# Editing a minibinder against a DNA polymerase beta-like domain

The target is a DNA polymerase beta-like N-terminal domain-containing protein from Dehalococcoidia.

Target sequence: MENAAVAQVFRDLADVLERKKENPFKIRSYRRAAETIEVLPVQLEQVVSEGRLRELPGVGEAIARKITEILTTGRLQKLEELRAEMSGK

Starting minibinder: EEFDEEFVGFREFEDDKYIFEMPVFRESDEDEEFYEVFLDVFDKNTGRLLVTINKKVDVKDMKITDEEMEEIFKNFIKKFLENQ

This is the structural model for those sequences.
């Protein structure tokens, strides 16, 4: 999966949380993670295989786990749940 | 089961050139709990994020205190300014 596609998942998550009026520091953490991923000069899969995700600026444990989920499943369940919630279904 | 993060605290300081912020998150699931702090520096004139550092504070059986947060934040600011 391209780094830009992973970064877009975090931007989409941040956008949904912003529309829900979630805590602004939580929203900022996801946008910061997206920026870090987008400018990364190596593929995220390589960073994961080397066990170095937490070395990335702005990537703590929660974000590292989300990156791993996206890379292994192609989706982020949290984002899908929030999107379903917003559609009222 | 699901690993979760929650905003629980924040410190800030600014001088004539920089804005320093430290949001603090409690991160947990059924088996573990710790604090993650982000140490952020912004250019005051442009608003651009210049530096961010994440630090894990393992406090399995105790809470991070205001004194600990203050010391972490103050040391980060000092270290950043010394390197400018």
């Amino acid at each position: 999966m391209e780094n830009a596609a992973v970064a877009q998942v975090f931007r989409d998550l941040a956008d949904v949380l912003e529309r829900k009026k979630e805590n602004p520091f939580k929203i900022r953490s996801y946008r910061r993670a997206a920026e870090t991923i987008e400018v990364l000069p190596v593929q995220l899969e390589q960073v994961v295989s080397e066990g170095r995700l937490r070395e990335l600026p702005g990537v703590g444990e929660a974000i590292a786990r989300k990156i791993t989920e996206i890379l292994t499943t192609g989706r982020l369940q949290k984002l899908e749940e929030l999107r379903a919630e917003m559609s009222g279904k | 089961e699901e690993f979760d993060e929650e905003f629980v605290g924040f410190r800030e300081f600014e001088d004539d050139k920089y804005i320093f912020e430290m949001p603090v998150f409690r991160e947990s699931d059924e088996d573990e709990e710790f604090y993650e702090v982000f140490l952020d520096v912004f250019d005051k004139n442009t608003g651009r994020l210049l530096v961010t550092i994440n630090k894990k504070v393992d406090v399995k059986d105790m809470k991070i205190t205001d004194e600990e947060m203050e010391e972490i934040f103050k040391n980060f600011i000092k270290k950043f300014l010394e390197n400018q």

All structures and effects on binding described here are computed predictions, and none has been measured.

Step 1. E5K/F34Y is predicted to be very harmful, leaving no reliable binding pose. E5, on the binder's first strand, hydrogen-bonds to target Y30 and, through the backbone, to target K26, and forms a salt bridge with target K66. Binder F34 rests against target E61. Lysine at position 5 would face like charges, a plausible cause, though this step cannot separate the edits. The starting design remains the incumbent.

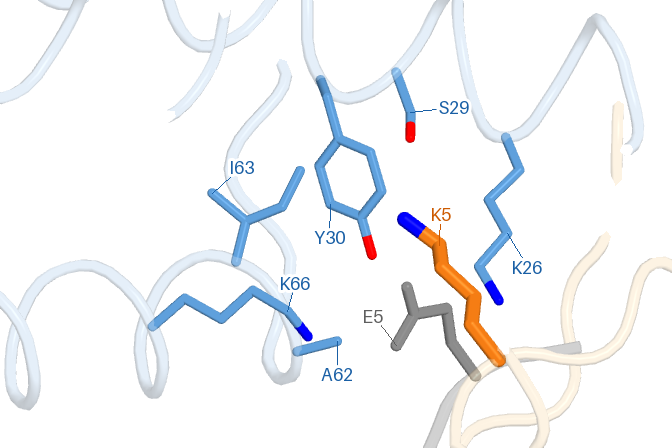
E5K overlaid on the earlier pose near target K26, Y30 and K66, with the old side chain gray, the new one orange and target residues blue. Here and below, any dashes link polar atoms that lie close in one sampled model; the text counts only contacts that most of the models share.

Step 2. With D40Q, predicted affinity falls sharply and the complex becomes uncertain. D40, on the binder's third strand, pairs with target R28 and R32. Glutamine is neutral and longer, so lost charge, poor fit or both could be responsible. The edit is dropped.

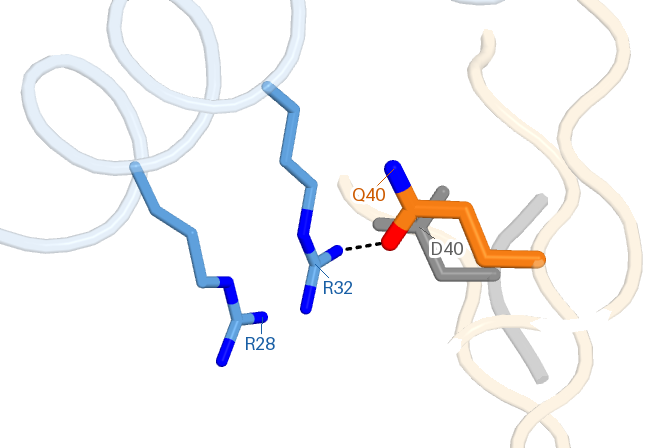
D40Q beside target R28 and R32.

Step 3. F34Y alone is predicted to weaken binding. Tyrosine lies against target E61 just as phenylalanine does, while elsewhere binder D29 comes close to that like-charged residue. The contacts give no clear cause, and F34 stays. Since this loss is milder than in step 1, E5K probably added damage there.

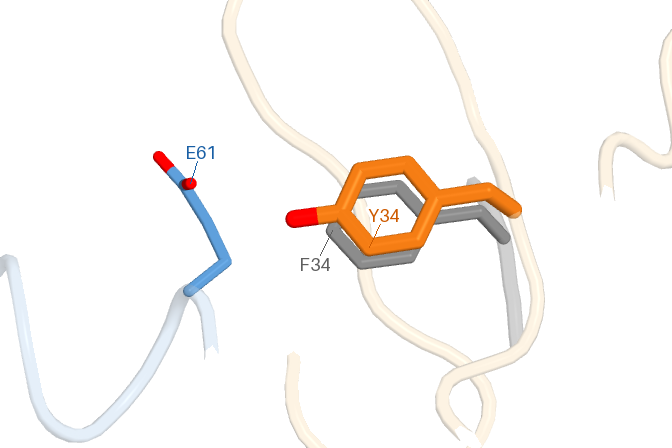
F34Y next to target E61.

Step 4. F3W/F10D is predicted to be harmless, but offers no gain and is not kept. In the binder's N-terminal loop, tryptophan takes over phenylalanine's contacts with target E61, A62 and R65. On the first strand, aspartate still touches target F25, though it has much less nonpolar surface to offer. Binder E5 loses its salt bridge to target K66. A flat result like this can conceal opposing effects.

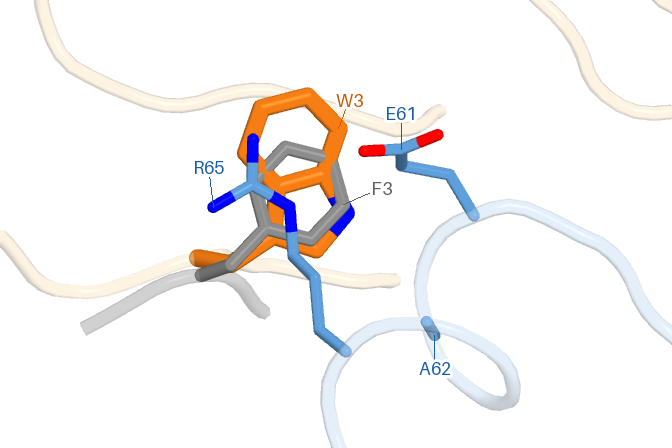
F3W with target E61, A62 and R65.

Step 5. Predicted binding is far weaker with F3W/F7D, and no dependable pose emerges. Binder F7, on the first strand, normally covers target N23 and F25. Because W3 was tolerated in step 4, suspicion falls on the aspartate, which puts a small charged group where a ring met the target. The incumbent stands.

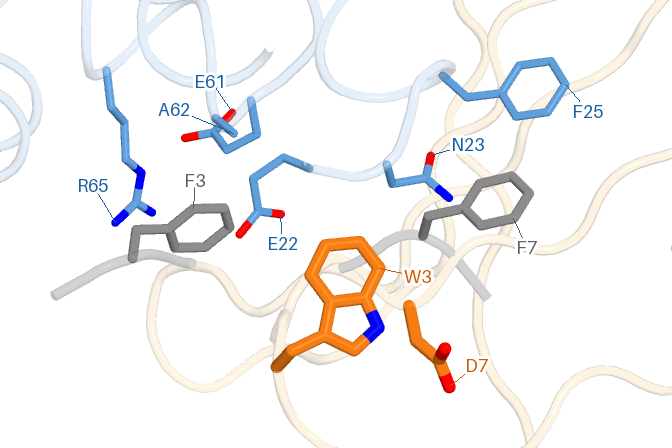
F3W/F7D overlaid on the earlier pose, with target N23, F25, E61, A62 and R65.

Step 6. F3W on its own is predicted to be helpful. The residue keeps its neighbors, target E61, A62 and R65, and the larger indole probably covers them more fully. The gain comes even though binder D29 loses a salt bridge to target R65 and binder E27 loses a hydrogen bond to target A62. In hindsight, F10D seems to have canceled this benefit in step 4. The W3 design becomes the incumbent.

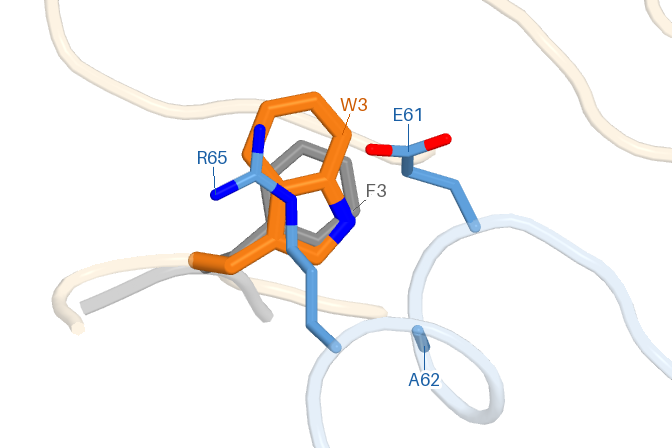
F3W against target E61, A62 and R65.

Step 7. E68K leaves predicted affinity essentially unchanged. Position 68 lies in the binder's helix, and neither side chain makes a lasting contact with the target, which likely explains why a charge reversal is tolerated. A hydrogen bond appears between binder T52 and target R32 without evident benefit. E68 is retained.

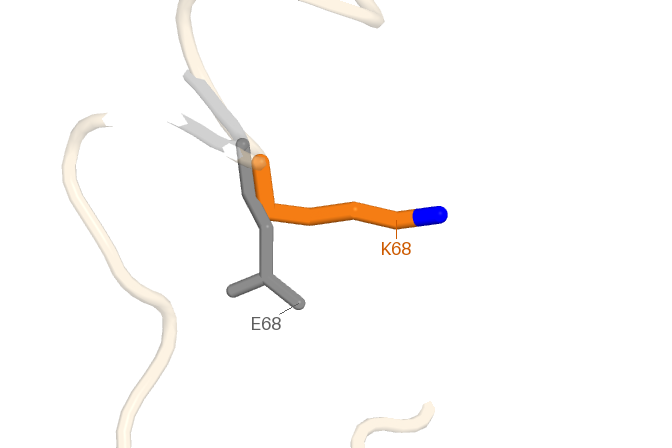
E68K, with no target residue near enough to be drawn.

Step 8. W3M/E5R is predicted to weaken binding severely, and the binder has no convincing placement. Methionine removes the broad ring over target A62 and R65, while arginine brings positive charge toward target K26 and K66. The charge reversal echoes step 1, but either edit could contribute, and neither is kept.

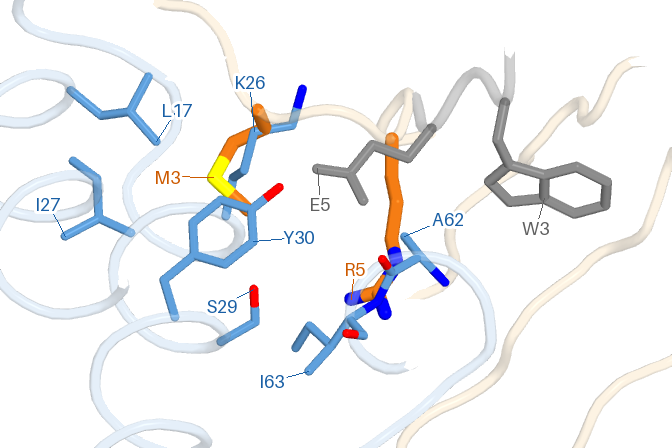
W3M/E5R overlaid on the earlier pose, near target K26, Y30 and A62.

Step 9. Predicted affinity falls with E1Y/E36T. Binder position 1 has no persistent target contact before or after. E36, on the third strand, forms a salt bridge with target R54, lies against G60 and hydrogen-bonds to the backbone of E61, whereas threonine only grazes G60. That loss is the likelier cause, and new contacts from binder E27 to target E61 and A62 apparently do not make up for it. The incumbent is unchanged.

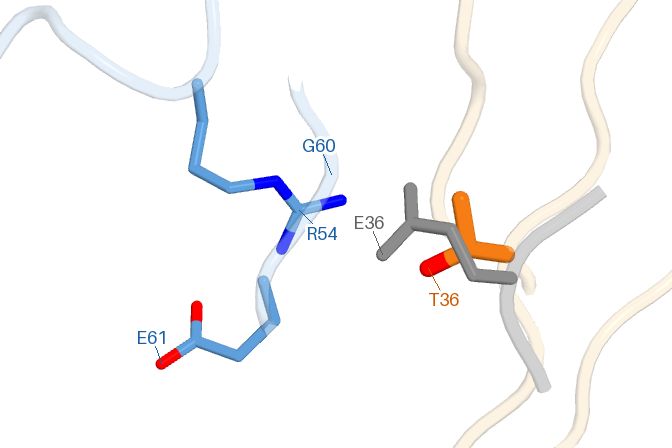
E36T near target R54, G60 and E61.

Step 10. P23V/D40T is predicted to strengthen binding. On the binder's second strand, valine keeps proline's contact with target F25 and may suit the sheet better, since it favors strands and restores a backbone NH. T40 gives up the salt bridges to target R28 and R32, but binder E21, already paired with R28, now reaches R32 too. An acid at position 40 is therefore dispensable in this setting, and lost charge alone may not explain step 2. Neither edit can be credited separately, and both enter the incumbent.

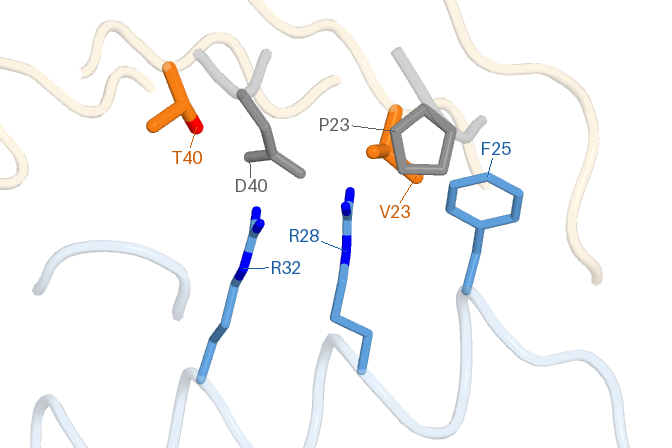
P23V/D40T with target F25, R28 and R32.

Step 11. E5L/E36R is predicted to be strongly harmful, with no trustworthy pose. Leucine cannot reproduce the side-chain hydrogen bond from binder E5 to target Y30. Arginine at position 36 would confront target R54 with its own charge. With two polar anchors altered together, the blame cannot be divided, and both edits are discarded.

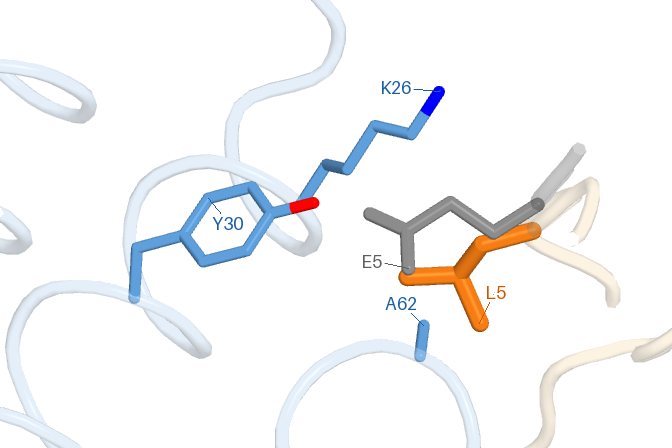
E5L beside target K26, Y30 and A62.

Step 12. F7M makes predicted binding much weaker, and the binding mode is no longer well defined. Methionine is hydrophobic but flexible, and lacks the flat face that binder F7 presents to target N23 and F25. This single edit suggests that ring shape matters here as well as nonpolar character. F7 stays.

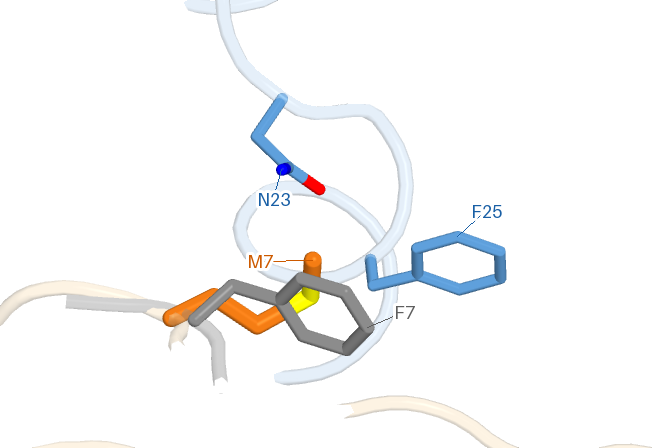
F7M near target N23 and F25.

Step 13. Predicted affinity also drops steeply with F7E, again without a credible pose. Glutamate replaces the ring on target N23 and F25 with a charge that prefers water, and nearby target K26 evidently does not rescue it. Aspartate, methionine and glutamate all lack an aromatic ring, the simplest reading of the results at this position. The edit is rejected.

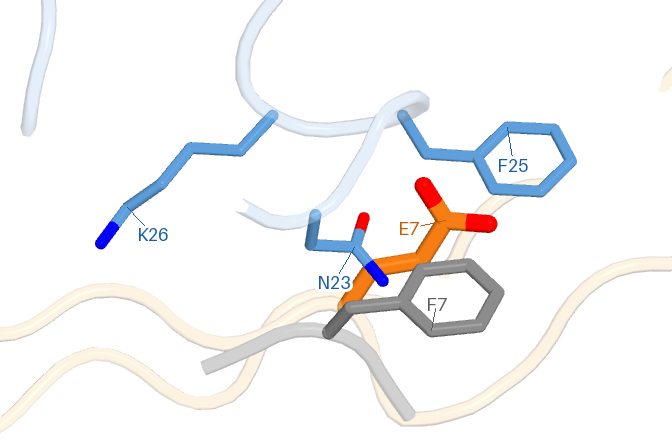
F7E overlaid on the earlier pose, with target N23, F25 and K26.

Step 14. E36K is predicted to be highly harmful, and the model cannot place the binder reliably. Lysine can neither pair with target R54 nor accept a hydrogen bond from the backbone of target E61. Together with steps 9 and 11, this suggests that losing the acid is costly and reversing its charge costlier still. The incumbent keeps E36.

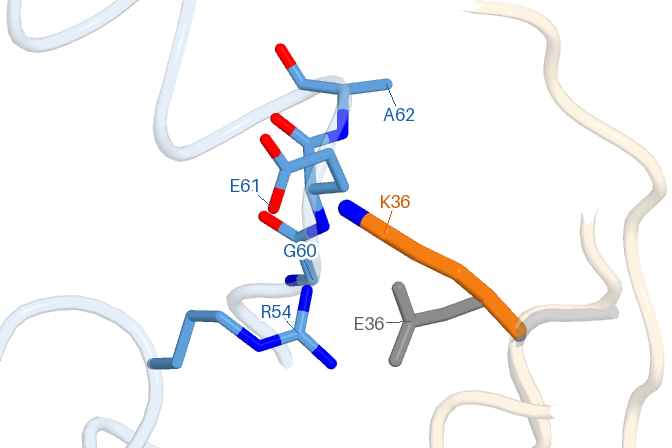
E36K overlaid on the earlier pose, among target R54, G60, E61 and A62.

Step 15. With F10A/E21P, predicted binding is far weaker and the pose is unresolved. Alanine removes the ring that binder F10 sets against target F25. Proline removes the acid serving target R28 and R32, and may also distort the binder's second strand. Any of these could contribute, and neither edit is carried forward.

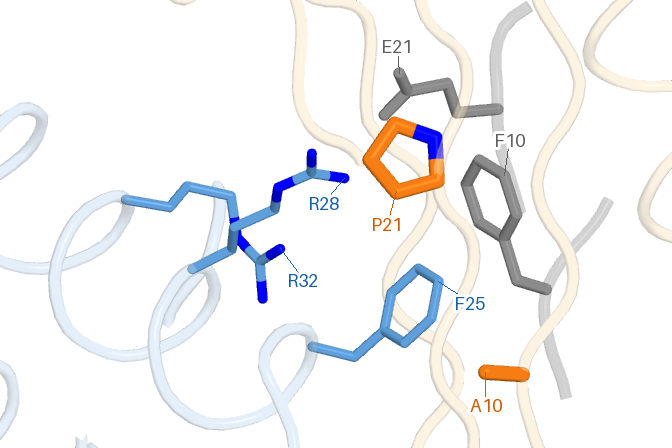
F10A/E21P with target F25, R28 and R32.

Step 16. Predicted affinity rises with L49F/N54H, both on the binder's fourth strand. L49 has no stable target contact in the incumbent, and phenylalanine only brushes target R32. Binder N54 hydrogen-bonds to the backbone of target R54, L56 and V59. Histidine keeps the bonds to R54 and V59 and also packs against both. This added packing makes H54 the more plausible source of the gain, though the edits are not tested apart. Both join the incumbent.

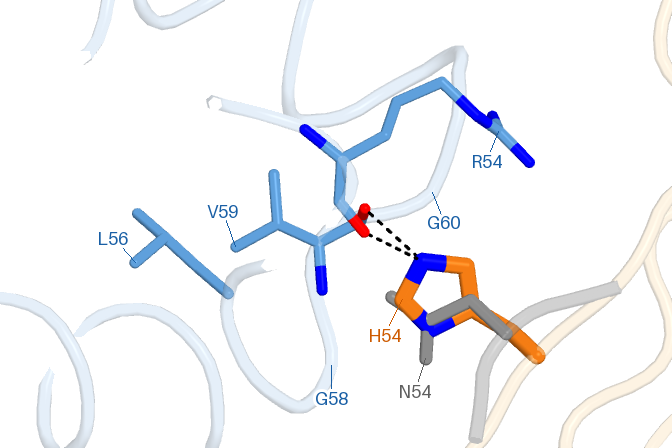
N54H beside target R54, L56, G58, V59 and G60.

Step 17. W3S/E21G is predicted to weaken binding greatly, leaving the complex uncertain. Serine is too small to cover target E61, A62 and R65 as binder W3 does. Glycine gives up the salt bridge from binder E21 to target R28 and may loosen the strand. Their separate costs are unknown, and the incumbent holds.

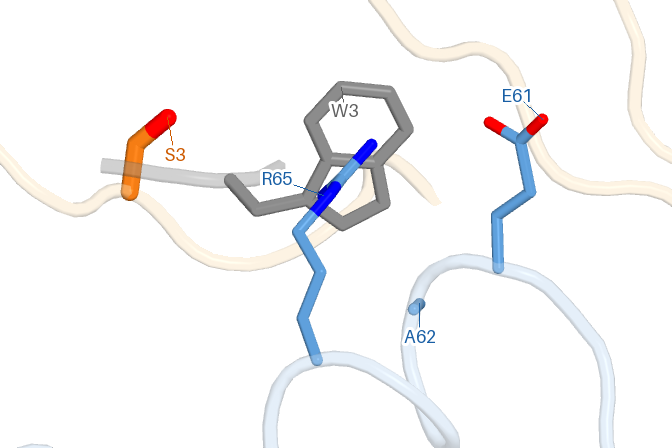
W3S near target E61, A62 and R65.

Step 18. E27L is predicted to be harmful. E27, on the binder's second strand, only skims target E61 and A62, and leucine makes firmer contact with A62. Elsewhere, however, binder E36 loses its salt bridge to target R54, binder H54 stops packing against target V59, and target R65 swaps binder E32 for D29. A local gain seems to be outweighed by shifts across the interface, so E27 stays.

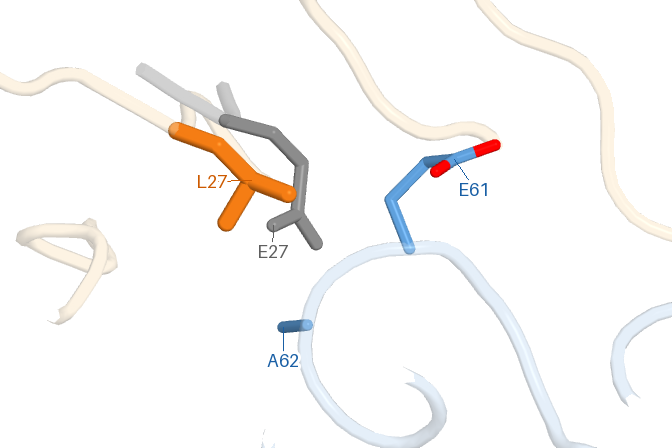
E27L next to target E61 and A62.

The best design is the incumbent from step 16, which carries F3W/P23V/D40T/L49F/N54H. It has a confidently modelled interface, and its predicted binding is much stronger than that of the starting design.

Final minibinder: EEWDEEFVGFREFEDDKYIFEMVVFRESDEDEEFYEVFLTVFDKNTGRFLVTIHKKVDVKDMKITDEEMEEIFKNFIKKFLENQ

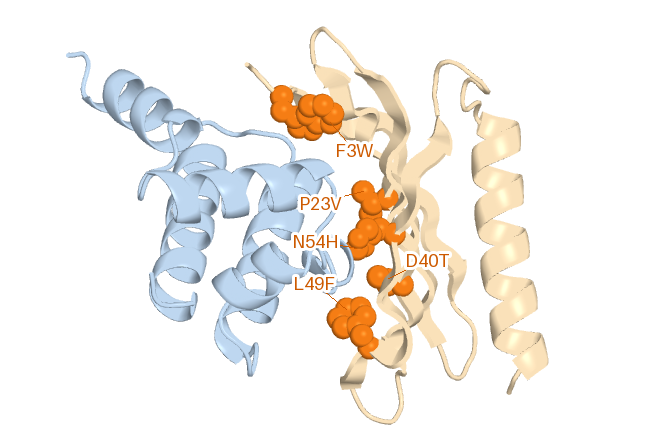
The whole final complex, with the target pale blue, the binder pale orange and side chains that differ from the start as orange spheres.

Against this target, the predictions favor a sheet that combines nonpolar packing with well-placed acids. Target F25 is best met by phenylalanine at binder position 7, supported by binder F10, V23 and F25. The helical patch of target E61, A62 and R65 favors a large aromatic at binder position 3, with phenylalanine preferred to tyrosine at 34. Along the target's R54 to G60 stretch, the favored design uses binder E36 for a salt bridge and H54 for backbone hydrogen bonds and packing. It also keeps binder E5 near target K26 and Y30, and binder E21 opposite target R28, although those positions were only edited alongside others.

The predictions argue against positive charge at binder position 36 and probably at 5, against removing the ring at 7, and against shrinking 3 or 10. Position 40 can do without an acid when threonine is paired with V23, but glutamine alone fares badly. Leucine at 27 is also best avoided, since its closer packing comes with the loss of contacts that appear to matter more.